Shaping a nanobody against ribonuclease VapC

The starting design is a nanobody of 113 residues: EVQLVESGGGVVQPGGSLRLSCVASRIIVSSSFMAWYRQTPGNQRDWLATILTDGSTLYADSVKGRFTVSRDNAKNTVYLQMNSLRPEDTALYYCRDQTNDYWGQGTLVTVSS

Its target is ribonuclease VapC: MIVLDTNVVSELMRKAPDPGVVQWVDAFDASDVFITAVTAAELMYGVSWLPEGRRKRDLFSKVGALLVEDFAEQILPFDGPAAVHYADIVASRELAGRPISMADAQTAAICRQWSAGVATRNAADFEGTGIQVVNPWGGT

Predicted structure:
Amino acid sequence: MIVLDTNVVSELMRKAPDPGVVQWVDAFDASDVFITAVTAAELMYGVSWLPEGRRKRDLFSKVGALLVEDFAEQILPFDGPAAVHYADIVASRELAGRPISMADAQTAAICRQWSAGVATRNAADFEGTGIQVVNPWGGT
Amino acid sequence: EVQLVESGGGVVQPGGSLRLSCVASRIIVSSSFMAWYRQTPGNQRDWLATILTDGSTLYADSVKGRFTVSRDNAKNTVYLQMNSLRPEDTALYYCRDQTNDYWGQGTLVTVSS
Repeated sequence: MIVLDTNVVSELMRKAPDPGVVQWVDAFDASDVFITAVTAAELMYGVSWLPEGRRKRDLFSKVGALLVEDFAEQILPFDGPAAVHYADIVASRELAGRPISMADAQTAAICRQWSAGVATRNAADFEGTGIQVVNPWGGT
Repeated sequence: EVQLVESGGGVVQPGGSLRLSCVASRIIVSSSFMAWYRQTPGNQRDWLATILTDGSTLYADSVKGRFTVSRDNAKNTVYLQMNSLRPEDTALYYCRDQTNDYWGQGTLVTVSS
């Protein structure tokens, strides 16, 4: 089970995505690839900021298809069990002097609840959260 | 300091086989997503294979069925078995810890006809 962070999903939605990222994600069985409700919210928020017009409508349709079709039943919620993990993650990072954003802490909490790894461009953001982290970008 | 040291590269005829090794220090290979990449001059690194922490494996389409990634936890070593080698497989091959973002120095594979 692998959870795609928002930056991975955004890369896959680009006109010309990094081929290495695409191939890496596509090597998983589709049933093993998930996103979080945090990512769904971030994608829809990005659409909401666009001025009314064709670009907004096209992106809304594209994000909508992704959420309803590609990740049908594969959007993991931030729920009561995950909230327990969230509290531990935030407290541990604050005690270590390395505070974590609310969005990243919620993502890590969901991943911990499901024993999932997270694929992200920013692996350092998830250090010490108790989840497996992987960066699918190969660098240059 | 983490080190990934690749070895086993060399010159091989088309259709031949090589086994690459990646010996890790200061990390535990079974606790990371370990990967193999290759690079030709002037191009970005191409992802080839990943072995996950649970031992399951992923392959790029270009090498699927010919290359096998494996791991020996007792030796803290990751392997890439390369079979049915082709001239287009000629490249510098890198071991990578995809979890902690460490790279080896690379080992050269030349497939010459």

Every structure and outcome here comes from computer prediction, with nothing measured. Residues are numbered sequentially along each chain, without an antibody numbering scheme.

The nanobody covers two neighbouring patches. On one, its W47, T50, L52 and L58 meet the target's helical Q23, W24 and A27 and the adjoining F28. On the other, its CDR3 residues R96, Q98 and T99 hydrogen-bond to the backbone of the target loop running from Q132 to G138. Binder F33 and Q98 touch both patches.

Problem. F33 in CDR1 rests against target W24 and V134. What does F33L do?

Solution. The design is predicted to bind far worse than the start, and has no reliable placement on the target. Leucine is hydrophobic too, but probably cannot fill the space of a flat ring.

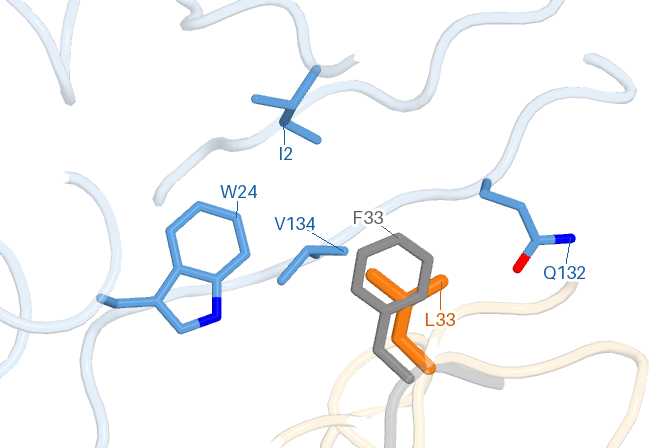
F33L is shown with the old side chain in gray, the new in orange, and target I2, W24, Q132 and V134 in blue. Here and below, any dashes link polar atoms that lie close in one sampled model; only those that persist from model to model count as bonds in the text.

Problem. F33M/R96K changes the same ring along with the arginine that hydrogen-bonds to the backbone of target N135 and W137. How does it fare?

Solution. It is far inferior by the score, and no dependable pose emerges. Methionine lacks the ring and lysine has fewer hydrogen-bond donors, so either could be responsible.

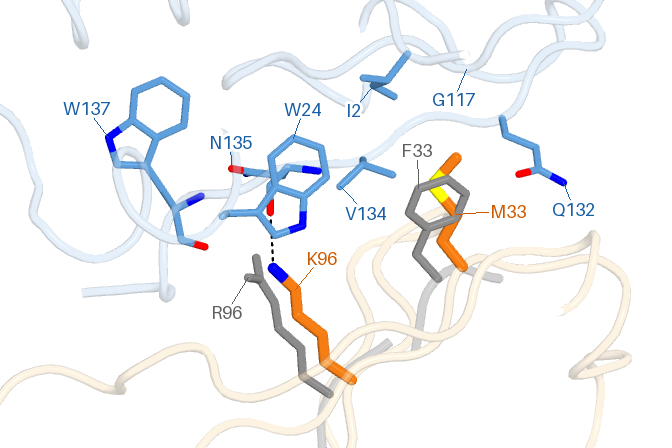
F33M/R96K is shown near target W24, V134, N135 and W137.

Problem. Binder T50 hydrogen-bonds to target W24, while T99 touches target V133 and bonds to its backbone. What follows from T50I/T99V?

Solution. The pair is expected to hurt greatly, leaving the binding position uncertain. Both changes remove a hydroxyl, suggesting that at least one of these hydrogen bonds matters.

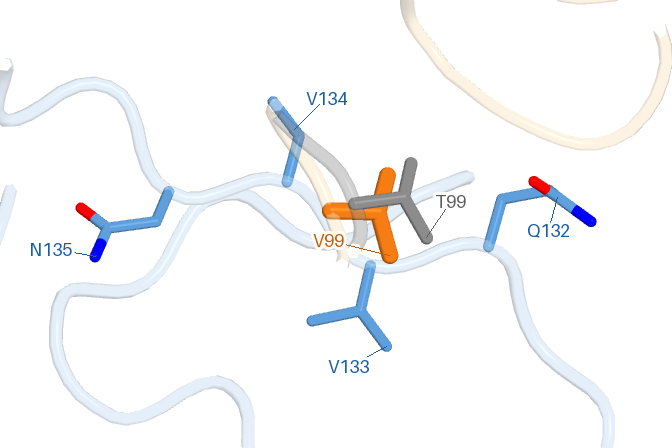
T99V, laid onto the earlier design's pose, appears beside target Q132 through N135.

Problem. L58 in CDR2 lies against target A27 and F28. Does L58I make a difference?

Solution. Predicted binding is far better, and this becomes the working design. I58 keeps both contacts and adds target W24, probably because branching nearer the backbone fits this surface. Binder F33 also reaches target I2, and Q98 gains a hydrogen bond to the backbone of target N135.

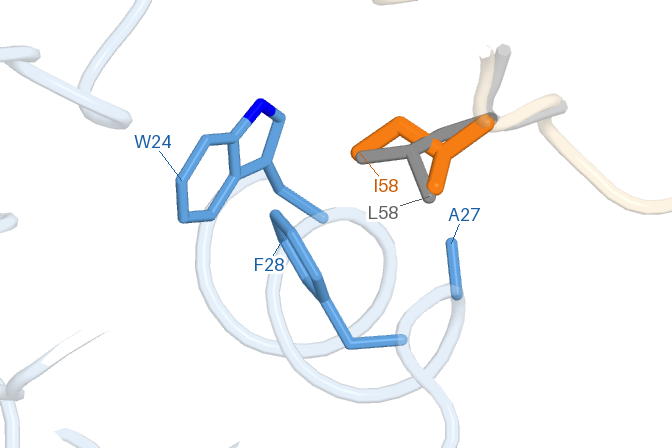
L58I is shown with target W24, A27 and F28.

Problem. Binder S32 grazes target Q132, and T50 bonds to target W24. What is the effect of S32N/T50I?

Solution. By the score it is far inferior to the working design, with no trustworthy pose. Both designs containing T50I fare badly, which casts suspicion on losing that hydroxyl, though neither isolates it.

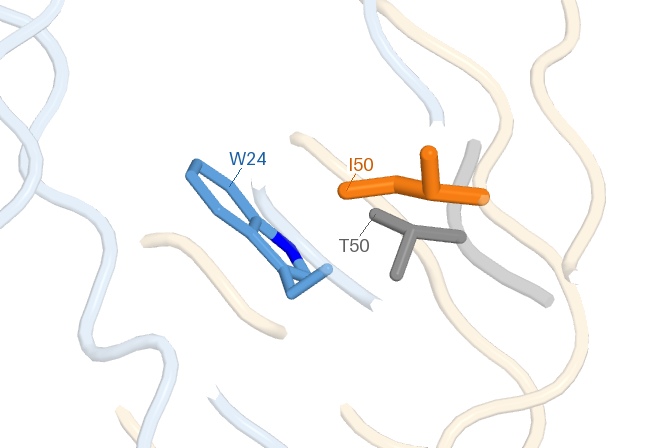
T50I appears next to target W24.

Problem. S32E/R96A replaces the serine near target Q132 and the arginine bonded to target N135 and W137. What happens?

Solution. The design is predicted to bind much worse. Neither new residue holds a steady contact, and binder Q98 loses its added bond to target N135. The missing arginine bonds are a plausible cause, although the glutamate may contribute.

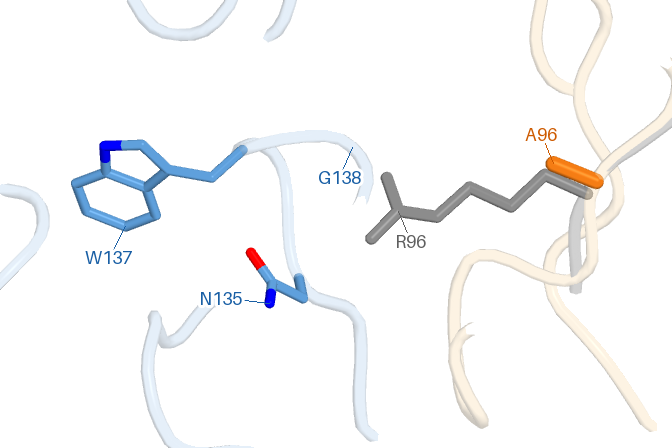
R96A is shown with target N135, W137 and G138.

Problem. Binder R96 bonds to the target loop's backbone, while D101 only brushes target N135. How does R96F/D101E compare?

Solution. It is far inferior by the score. F96 lies against target G138 and E101 hydrogen-bonds to target N135, but binder Q98 loses a bond to that asparagine's backbone and W103 leaves target G138. The new contacts apparently cannot replace the network around the arginine.

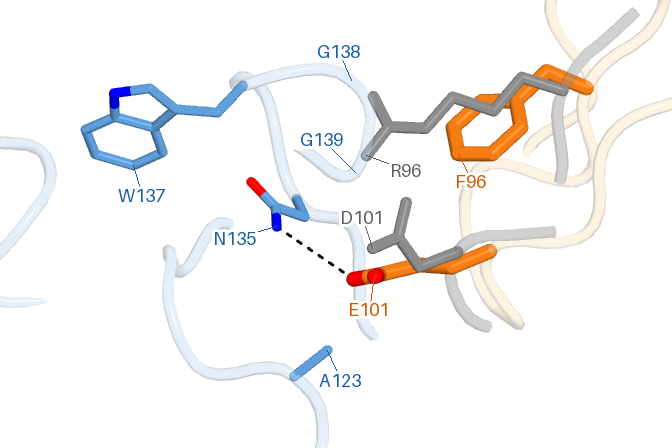
R96F/D101E is shown near target N135, W137 and G138.

Problem. S31 and S32 in CDR1 each make only glancing contact with target Q132. What does S31G/S32K do?

Solution. The pair is expected to help, and joins L58I in the working design. G31 still skims target Q132, K32 has no lasting contact, and binder F33 loses its contact with target W24. These contacts do not explain the gain; loop shape or charge might.

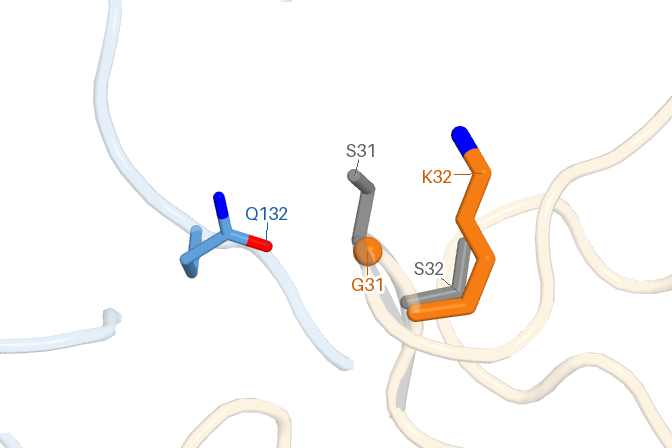
S31G/S32K appears beside target Q132.

Problem. Binder F33 now sits against target I2, Q132 and V134. What comes of F33Y?

Solution. Predicted binding is about the same, so F33 stays. Tyrosine touches the same residues, suggesting that the ring does the work and the hydroxyl is tolerated.

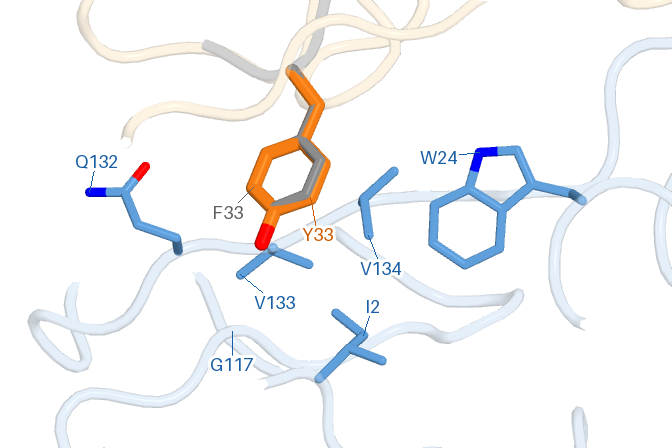
F33Y is shown near target I2, W24, Q132 and V134.

Problem. N100 in CDR3 has no consistent contact with the target. Does N100G matter?

Solution. The change is expected to hurt. Glycine makes no steady contact either, but binder Q98 stops packing against target W24 while F33 returns to it. Added flexibility may unsettle CDR3.

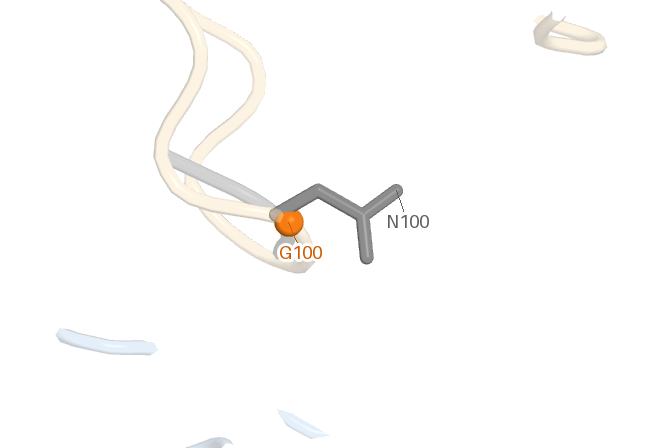
N100G is shown with no target residue close enough to draw.

Problem. Binder I58 nestles against target W24, A27 and F28. How does I58W fare?

Solution. This design is predicted to bind far worse and cannot be placed with confidence. Tryptophan is probably too bulky for the space beside the helix.

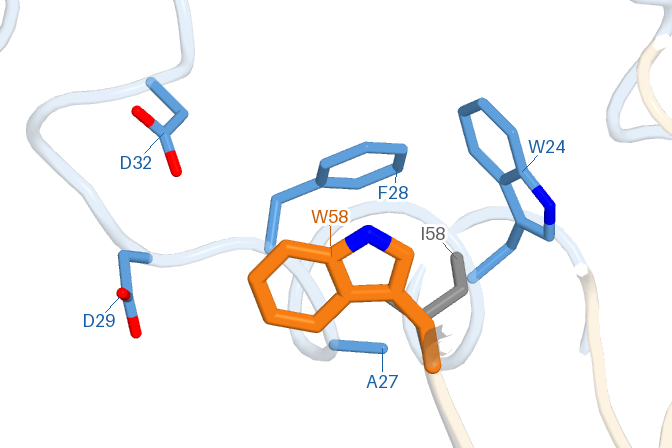
I58W appears with target W24, A27, F28, D29 and D32.

Problem. I58R puts a long, charged side chain where isoleucine meets target W24, A27 and F28. What is the result?

Solution. It is inferior by the score. Arginine retains target A27 and F28 but misses W24, and its charge may be poorly suited to this hydrophobic patch.

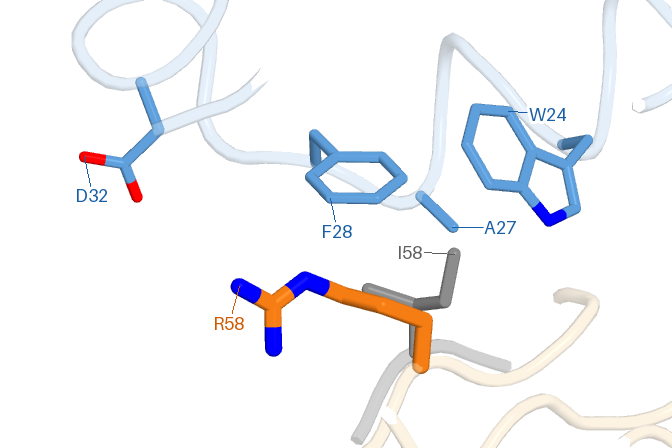
I58R is shown with target W24, A27, F28 and D32.

Problem. V29 in CDR1 makes no stable contact with the target. What does V29I do?

Solution. The score is essentially unchanged, and V29 is kept. I29 also lacks a steady contact. Binder Q98 stops packing against target W24 here too, so that loss alone is unlikely to explain the N100G result.

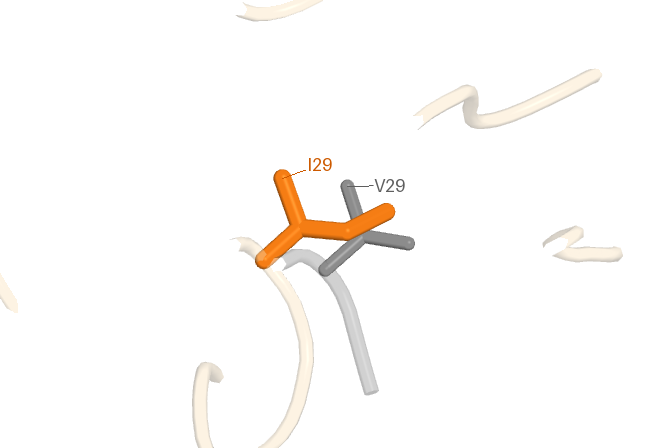
V29I is shown with no target residue near enough to include.

Problem. With I58 touching target W24, A27 and F28, and CDR1 now altered, what does the reversal I58L do?

Solution. Restoring leucine is expected to hurt. It touches only target A27 and F28, although binder F33 regains target W24. As with arginine, the likely cost is the lost contact between position 58 and that tryptophan.

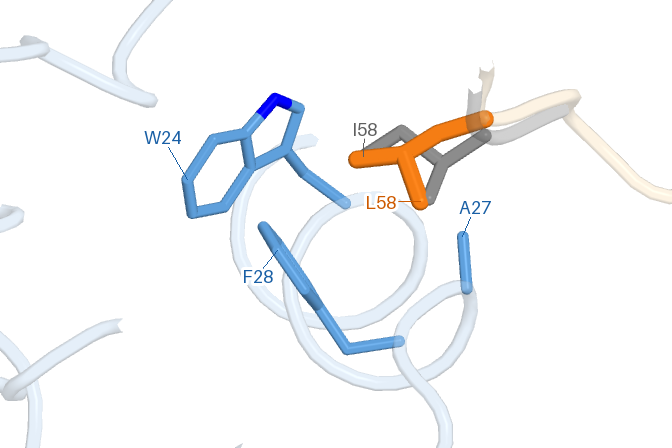
I58L appears beside target W24, A27 and F28.

Problem. Binder G31 skims target Q132, and F33 contacts target I2, Q132 and V134. How does G31K/F33Y compare?

Solution. It is about level with the working design by the score and is not adopted. K31 still only grazes target Q132, while Y33 meets target I2, W24 and V134. Glycine at 31 therefore seems dispensable, at least alongside Y33.

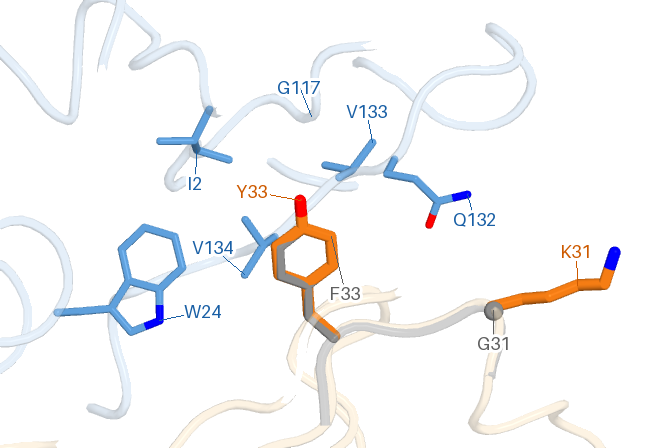
G31K/F33Y is shown near target I2, W24, Q132 and V134.

The best design overall carries S31G/S32K/L58I, has a confidently modelled interface, and is predicted to bind far better than the start: EVQLVESGGGVVQPGGSLRLSCVASRIIVSGKFMAWYRQTPGNQRDWLATILTDGSTIYADSVKGRFTVSRDNAKNTVYLQMNSLRPEDTALYYCRDQTNDYWGQGTLVTVSS

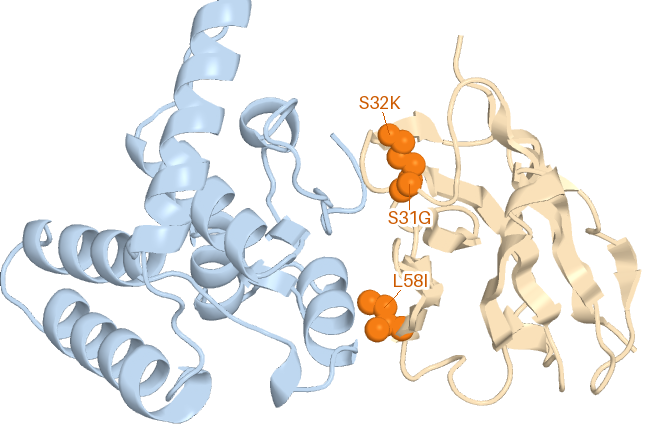
The final complex shows the target in pale blue, the binder in pale orange, and side chains that differ from the start as orange spheres.

Against the target's W24, A27 and F28, the predictions favor a compact hydrophobic side chain at binder position 58, with isoleucine ahead of leucine and arginine and far ahead of tryptophan. At position 33 they favor an aromatic ring, phenylalanine or tyrosine, against target I2 and V134. Binder Y37, W47, L52, T53 and W103 supply further packing, but are untested.

The predictions also favor keeping the binder's polar contacts: R96, Q98 and T99 along the target loop's backbone, and T50 and Q98 at target W24. This evidence is less direct, since T50, R96 and T99 change only in pairs and Q98 never changes. In CDR1, G31 with K32 is favored, for reasons the contacts leave open. The changes to avoid are those that remove the ring at 33, crowd position 58, strip out the hydrogen-bonding groups, or put glycine at 100.